# Fitting a helical minibinder to a Roadblock/LAMTOR2 domain

How can a small helical protein cover a surface that mixes greasy side chains, exposed backbone and charged arginines? Burying hydrocarbon is favourable, but polar groups stripped of water need new partners. That is the problem posed by our target, a Roadblock/LAMTOR2 domain-containing protein from Saprolegniaceae.

Target sequence: MAVSSWDEASLPWAKFVEDLRVTGSHGPMFAGIIVFNPQGTVLHEEGWFNTTDAASKAALFAASTDDAMAISTIALGSDAFQVVRNDFGNLGAVGRHQRTGLLTQRSRIGVVATVIAWPHRLTTTWATMEAFGHRLRSAS

Starting binder, 73 residues: MSIYEEINELMKEIQRKSRKLGKEEKYGEKLMEIFEDFYWYSPDKSEEAVKKKGEETIKELKKIIKELEELAQ

This is the structural model for those sequences.
């Protein structure tokens, strides 16, 4: 049994987001972080998402909870993200214009989405997001 | 059909076939790499260079579809 210091009611989102503030040889890994509760309310946003309109955030949440993959492009900020991967509701999308990527992890307590940009690669960043998502789902 | 539309249709076919075989994670990773190569190549390039890269991308996607069809047999 994994020790859970995080239950759904007491999980500190600031601490959770701090786990995503990974810094590598090319600076911070994520250019933007956004957290939604299960109803799609924004609980936290930073970076890329600070200038993104509410309708785009709602569309991102809708895409990140659409198991049928009916949504194939997400317009968000200064780029449009082509959804190319959906692993059990966790999305991977490639920016069409700005060497960006959009990655999501879904759980019972909400959705976390991040934007990455070159020189960070989607494969490396996906692994980091997947590990984070596993911890998130284990704490909920 | 535009090169972008063809690439999207091939992607959807790969997603559908890989899901049927229980291989969505493996081919999702491949698609991420291929689309990263295509879209991250494109912003600084001429329309002719993007077209050539897109044609190479289409060929790679078609190879994956053939691989999936062989696995399904």
């Amino acid at each position: 049994m994994a020790v859970s210091s995080w239950d759904e009611a007491s999980l500190p989102w600031a601490k959770f987001v701090e786990d995503l503030r990974v810094t590598g040889s090319h600076g911070p890994m994520f250019a933007g972080i956004i957290v939604f509760n299960p109803q799609g309310t924004v609980l936290h946003e930073e970076g890329w998402f600070n200038t993104t309109d509410a309708a785009s955030k709602a569309a991102l949440f809708a895409a990140s909870t659409d198991d049928a993959m009916a949504i194939s492009t997400i317009a968000l900020g200064s780029d449009a993200f082509q959804v190319v991967r959906n692993d059990f509701g966790n999305l991977g999308a490639v920016g069409r214009h700005q060497r960006t990527g959009l990655l999501t992890q879904r759980s019972r307590i909400g959705v976390v989405a991040t934007v990455i940009a070159w020189p960070h690669r989607l494969t490396t960043t996906w692994a980091t997001m997947e590990a984070f998502g596993h911890r998130l789902r284990s704490a909920s | 059909m535009s090169i972008y539309e063809e690439i999207n249709e091939l992607m959807k076919e790969i997603q559908r076939k890989s899901r049927k075989l229980g291989k969505e994670e493996k081919y999702g990773e491949k698609l991420m790499e291929i689309f990263e190569d295509f879209y991250w190549y494109s912003p600084d390039k001429s329309e002719e260079a993007v077209k050539k890269k897109g044609e190479e991308t289409i060929k790679e996607l078609k190879k994956i579809i053939k691989e999936l069809e062989e696995l399904a047999q």

Nothing here is measured in a laboratory: both the structures and the effects of mutations are computed. Each mutant is made from the best design so far and compared with it. The binder residues discussed are all numbered below 50, and the target residues above 60.

## The far end of helix 2

Binder W40 lies against target R99, T100, I116, W118 and L122 and hydrogen-bonds to the T100 backbone, while D44 forms a salt bridge with R99. Suppose we make W40->Q + D44->K: is this a poorer binder? Yes, predicted to be far poorer. Q40 keeps only R99, and K44 has no steady partner. The lost ring, the reversed charge or both could be responsible.

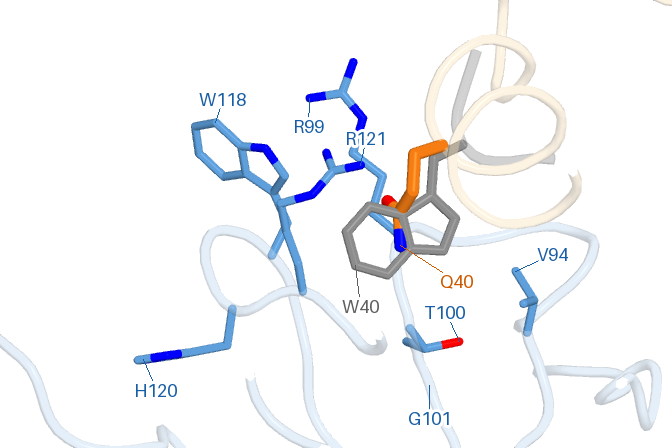
W40->Q near target R99, T100 and W118, with the old side chain gray, the new one orange and target residues blue. In every panel, a dashed line is a polar contact in that particular model; the text goes by what most predictions agree on, which may be fewer bonds.

Binder P43 just grazes target H97 and R99. Would P43->T bind less well? No, about as well in the prediction. Threonine rests against R99, but M32 and W40 lose contact with L122, perhaps offsetting the gain. Proline stays.

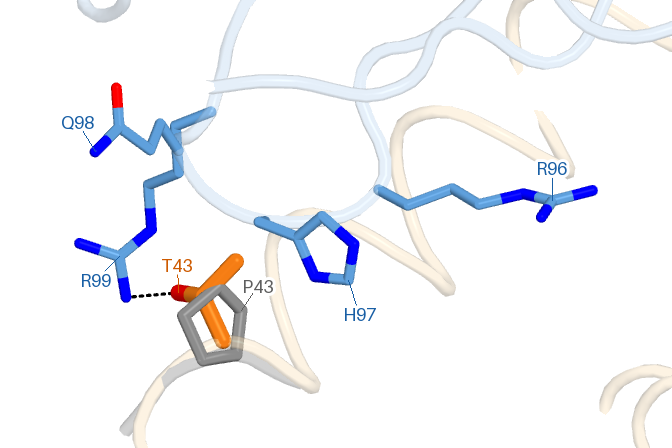
P43->T beside target H97, Q98 and R99.

Binder E36 pairs with target R121, touches L122 and hydrogen-bonds to its backbone. Is E36->Q better, worse or equivalent? It is predicted to bind better, and is carried forward. Q36 bonds to the backbones of both H120 and L122, D37 takes over the R121 salt bridge, and E33 bonds to T123. An amide can donate as well as accept hydrogen bonds, which probably suits this exposed backbone.

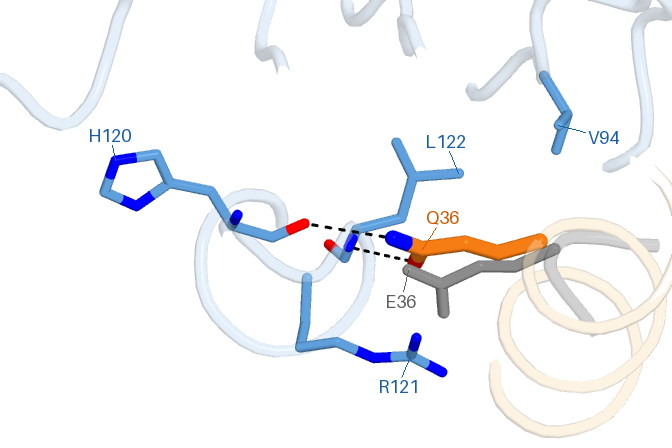
E36->Q beside target H120, R121 and L122.

## Around target V84 and T123

Binder M32 nestles among target V84, R85, L122, T123 and W126, next to E33 and its bond to T123. What does M32->Y + E33->D do to the bound state? The modelled complex is greatly destabilised. Tyrosine reaches the A93 and L102 backbones, and D33 trades T123 for a salt bridge with R121. The ring may be too bulky despite its new hydrogen bonds, but we cannot separate the two mutations.

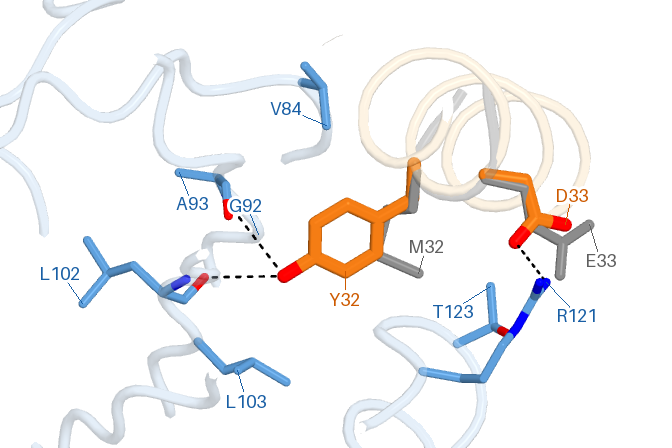
M32->Y + E33->D with target V84, A93, L102, R121 and T123.

On helix 1, binder Q15 hydrogen-bonds to the target V84 backbone. Does Q15->K help or hurt? Neither, by the prediction. Lysine makes the same bond, so either donor appears adequate here. Glutamine remains.

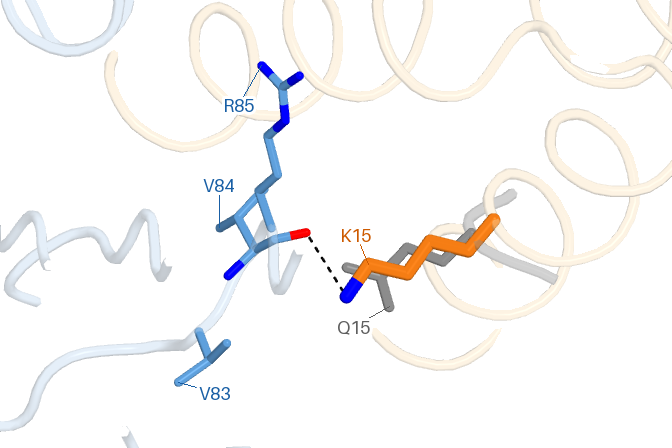
Q15->K alongside target V83, V84 and R85.

Binder E29 leans on target T123. If E29->G removes that side chain, is the binder poorer? No, it is expected to be about as good. Glycine only brushes R85 and T123, suggesting that the original contact contributes little. The mutation is not kept.

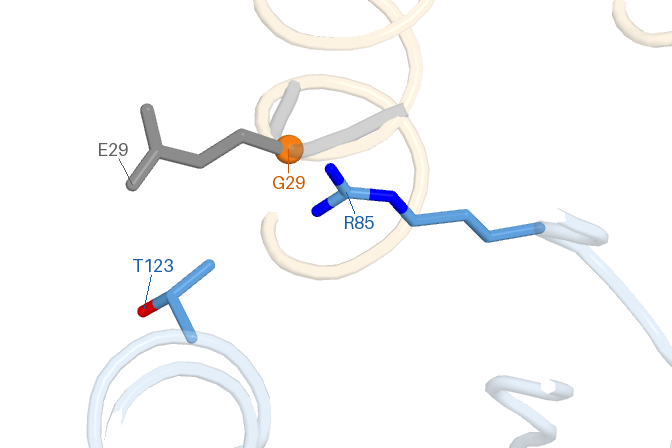
E29->G near target R85 and T123.

Binder E33 bonds to target T123, and F35 covers Q82 and V84. Would E33->D + F35->W bind less well? Yes, far less well in the model. D33 again switches to R121, while W35 touches the same residues as phenylalanine and M11 loses V84. The larger ring may crowd its neighbours, although E33->D now appears in two poor mutants and is also suspect.

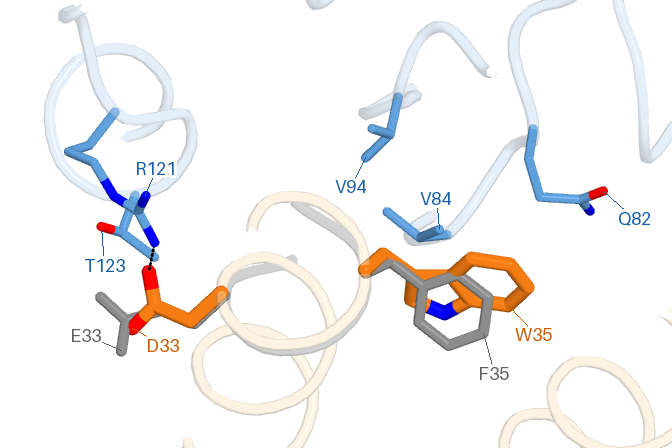
E33->D + F35->W with target Q82, V84, R121 and T123.

## The R99 region and the strand edge

Binder W40 now contacts target R99, T100, A117 and W118, still bonding to the T100 backbone. Is W40->L better, worse or equivalent? Predicted binding is far worse. Leucine touches R99, T100 and R121 but loses A117, W118 and the hydrogen bonds. This single mutation suggests that greasiness is insufficient: the site seems to favour the broad indole ring and its NH donor.

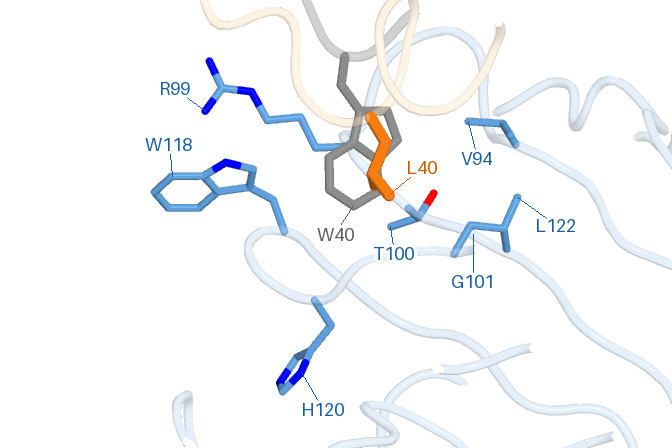
W40->L among target R99, T100, W118 and L122.

Binder M11 touches target V84, and P43 now rests on H97. How does M11->N + P43->V affect the bound state? It is predicted to be stabilised, and both mutations join Q36 in the best design so far. N11 retains V84 and bonds to the V83 backbone, while V43 sits against Q98 and R99. Q15 also shifts its bond to V83, and R19 reaches M69. Satisfying the strand's backbone and covering the loop are both plausible gains, but neither is isolated.

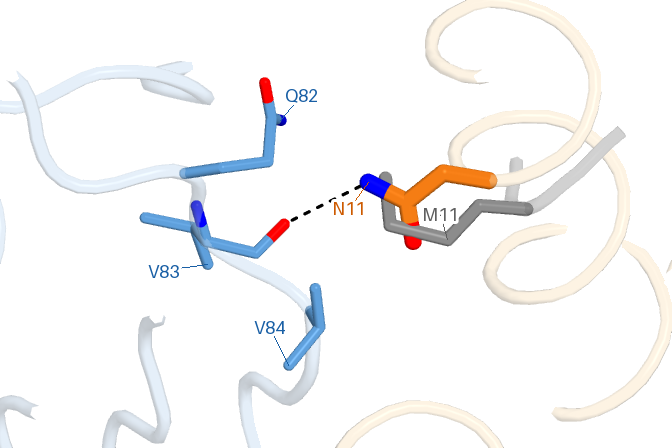
M11->N beside target Q82, V83 and V84.

## The central patch and its borders

Binder M32 still lies among target V84, R85, L122, T123 and W126. Does M32->D help or hurt? It hurts predicted binding severely. The binder adopts a different pose, with aspartate engaging R121 and T123. The likely reason is the cost of burying a charge in a largely nonpolar patch.

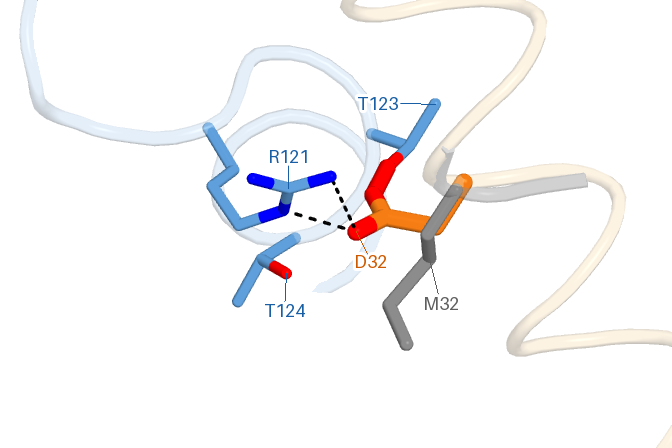
M32->D near target R121, T123 and T124, with the old binder laid onto the new pose.

Binder Q15 bonds to the target V83 backbone and touches V84, while R19 lies against M69. Suppose we introduce Q15->K + R19->V: does binding suffer? Yes, the prediction is poorer. K15 bonds to the N86 backbone instead, V19 has no stable contact, and N11 and L31 lose V84. Lysine's earlier neutrality casts suspicion on R19->V, but that result came before N11 was present.

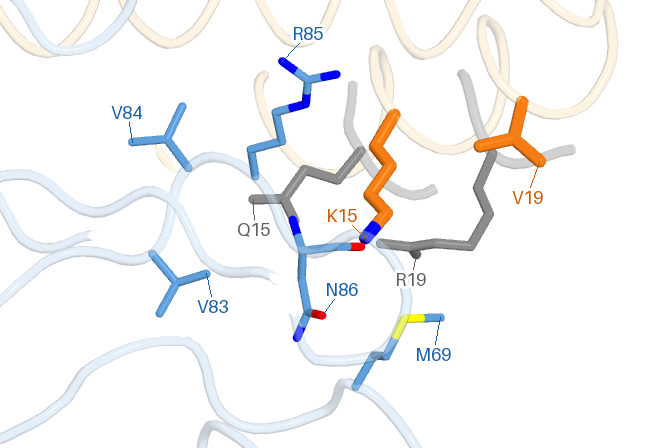
Q15->K + R19->V with target M69, V83, V84 and N86.

Binder G28 scarcely reaches target V84 and R85. Would G28->D bind less well? Yes, according to the model. Aspartate gains a salt bridge with R85, but Q15 moves its bond from V83 to V84 and R19 leaves M69. Making room for a side chain may disturb helix 1 more than the charge pair repays.

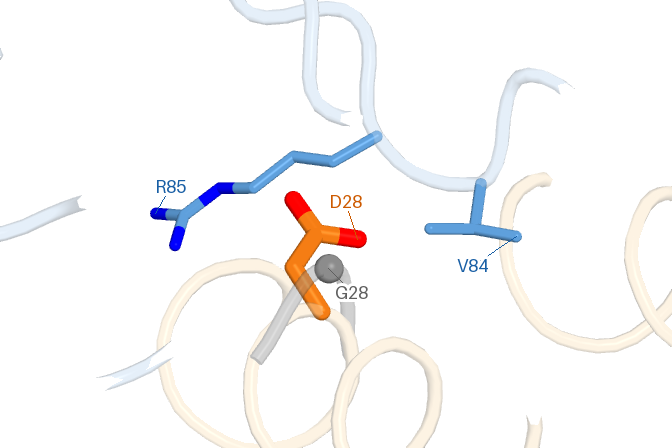
G28->D next to target V84 and R85.

## The rim and the outer surface

Binder E29 still rests on target T123. Is E29->D better, worse or equivalent? Computed binding is equivalent, so glutamate stays. Aspartate keeps T123 and adds a salt bridge with R85, which may be worth little if water competes for both charges.

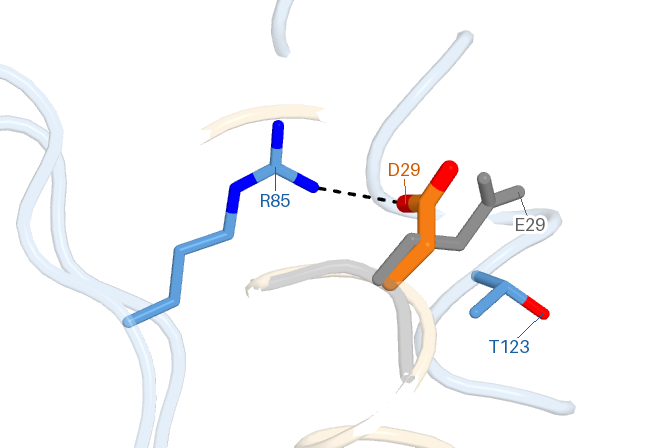
E29->D with target R85 and T123.

Binder E33 now both pairs with target R121 and bonds to T123. What does E33->H do to the bound state? Its predicted stability is about the same, and the mutation is not adopted. Histidine hydrogen-bonds to R121 and gives up T123, so neither the negative charge nor that contact seems essential.

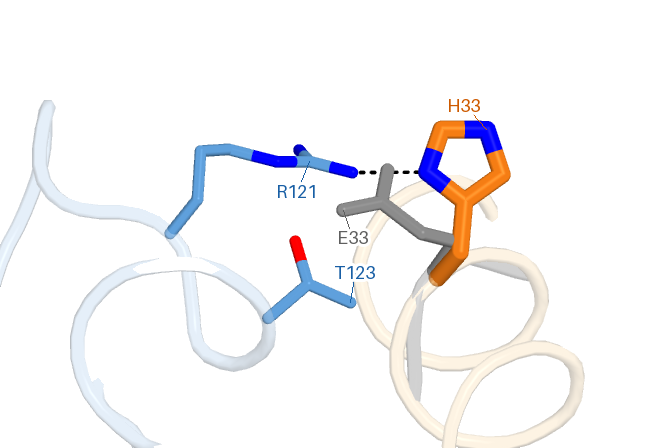
E33->H beside target R121 and T123.

Binder Y39 lies across target Q82, V94 and R96. Does Y39->Q help or hurt? Neither, as modelled, and tyrosine is retained. Glutamine keeps V94 and bonds to the V94 and G95 backbones, while binder Y4 picks up R96. These gains may compensate for the missing ring.

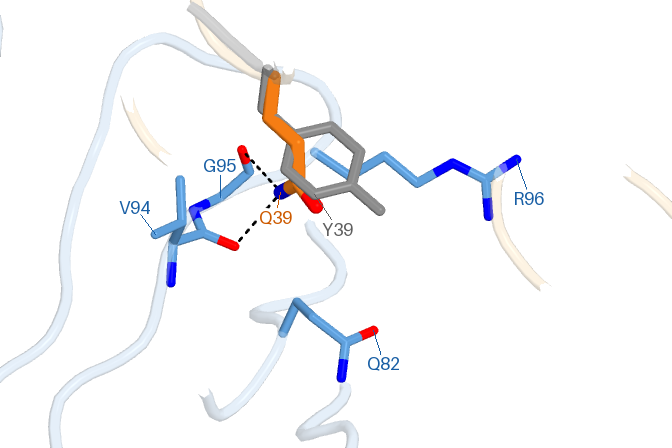
Y39->Q among target Q82, V94, G95 and R96.

Binder E9 in helix 1 and E47 in helix 3 make no lasting target contact. With E9->K + E47->D, is the binder poorer? No, it is predicted to be about as good. Neither replacement engages the target, which probably explains the indifference, and neither is kept.

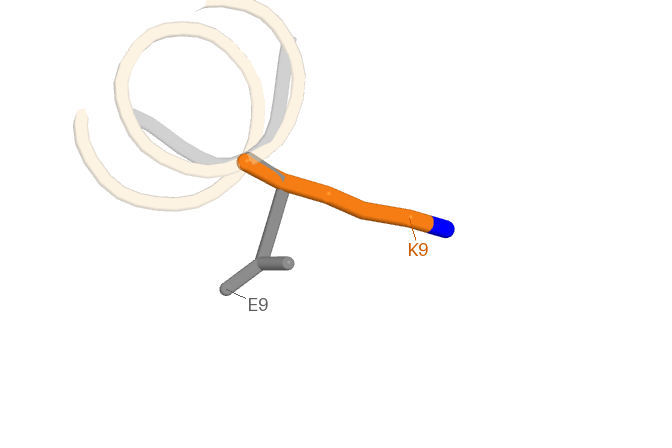
E9->K, with no target residue close enough to be drawn.

## The whole interface

The best design overall carries M11->N + E36->Q + P43->V. It is predicted to bind far better than the start, and its interface is modelled with confidence.

Final sequence: MSIYEEINELNKEIQRKSRKLGKEEKYGEKLMEIFQDFYWYSVDKSEEAVKKKGEETIKELKKIIKELEELAQ

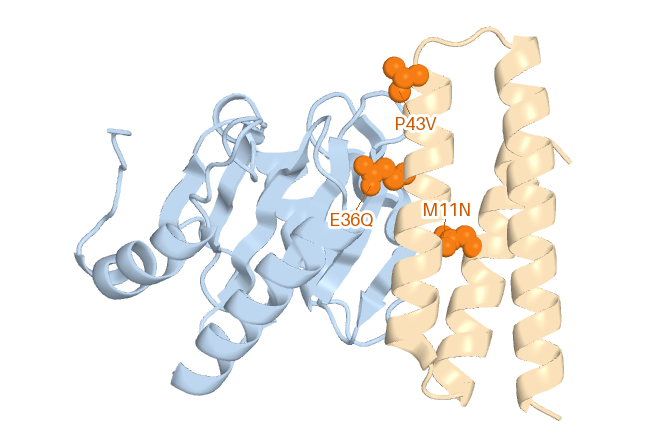
The final complex, with the target pale blue, the binder pale orange and side chains that differ from the start as orange spheres.

What, then, does this target want? The predictions favour two anchors on binder helix 2: a flexible, nonpolar methionine at 32 against target V84, L122 and W126, and tryptophan at 40 against R99, T100 and W118. Between them, they favour an amide at 36 for the H120 and L122 backbones. Asparagine at 11, bonding to the target strand, and valine at 43, covering Q98 and R99, are favoured as a pair.

The predictions also favour leaving glycine at 28 and, less certainly, phenylalanine at 35 and arginine at 19. Positions 29 and 39 tolerate the changes tried, and 33 accepts histidine, though aspartate there remains doubtful. They argue against burying a charge at 32, shrinking the ring at 40, or assuming that a new salt bridge must improve the fit.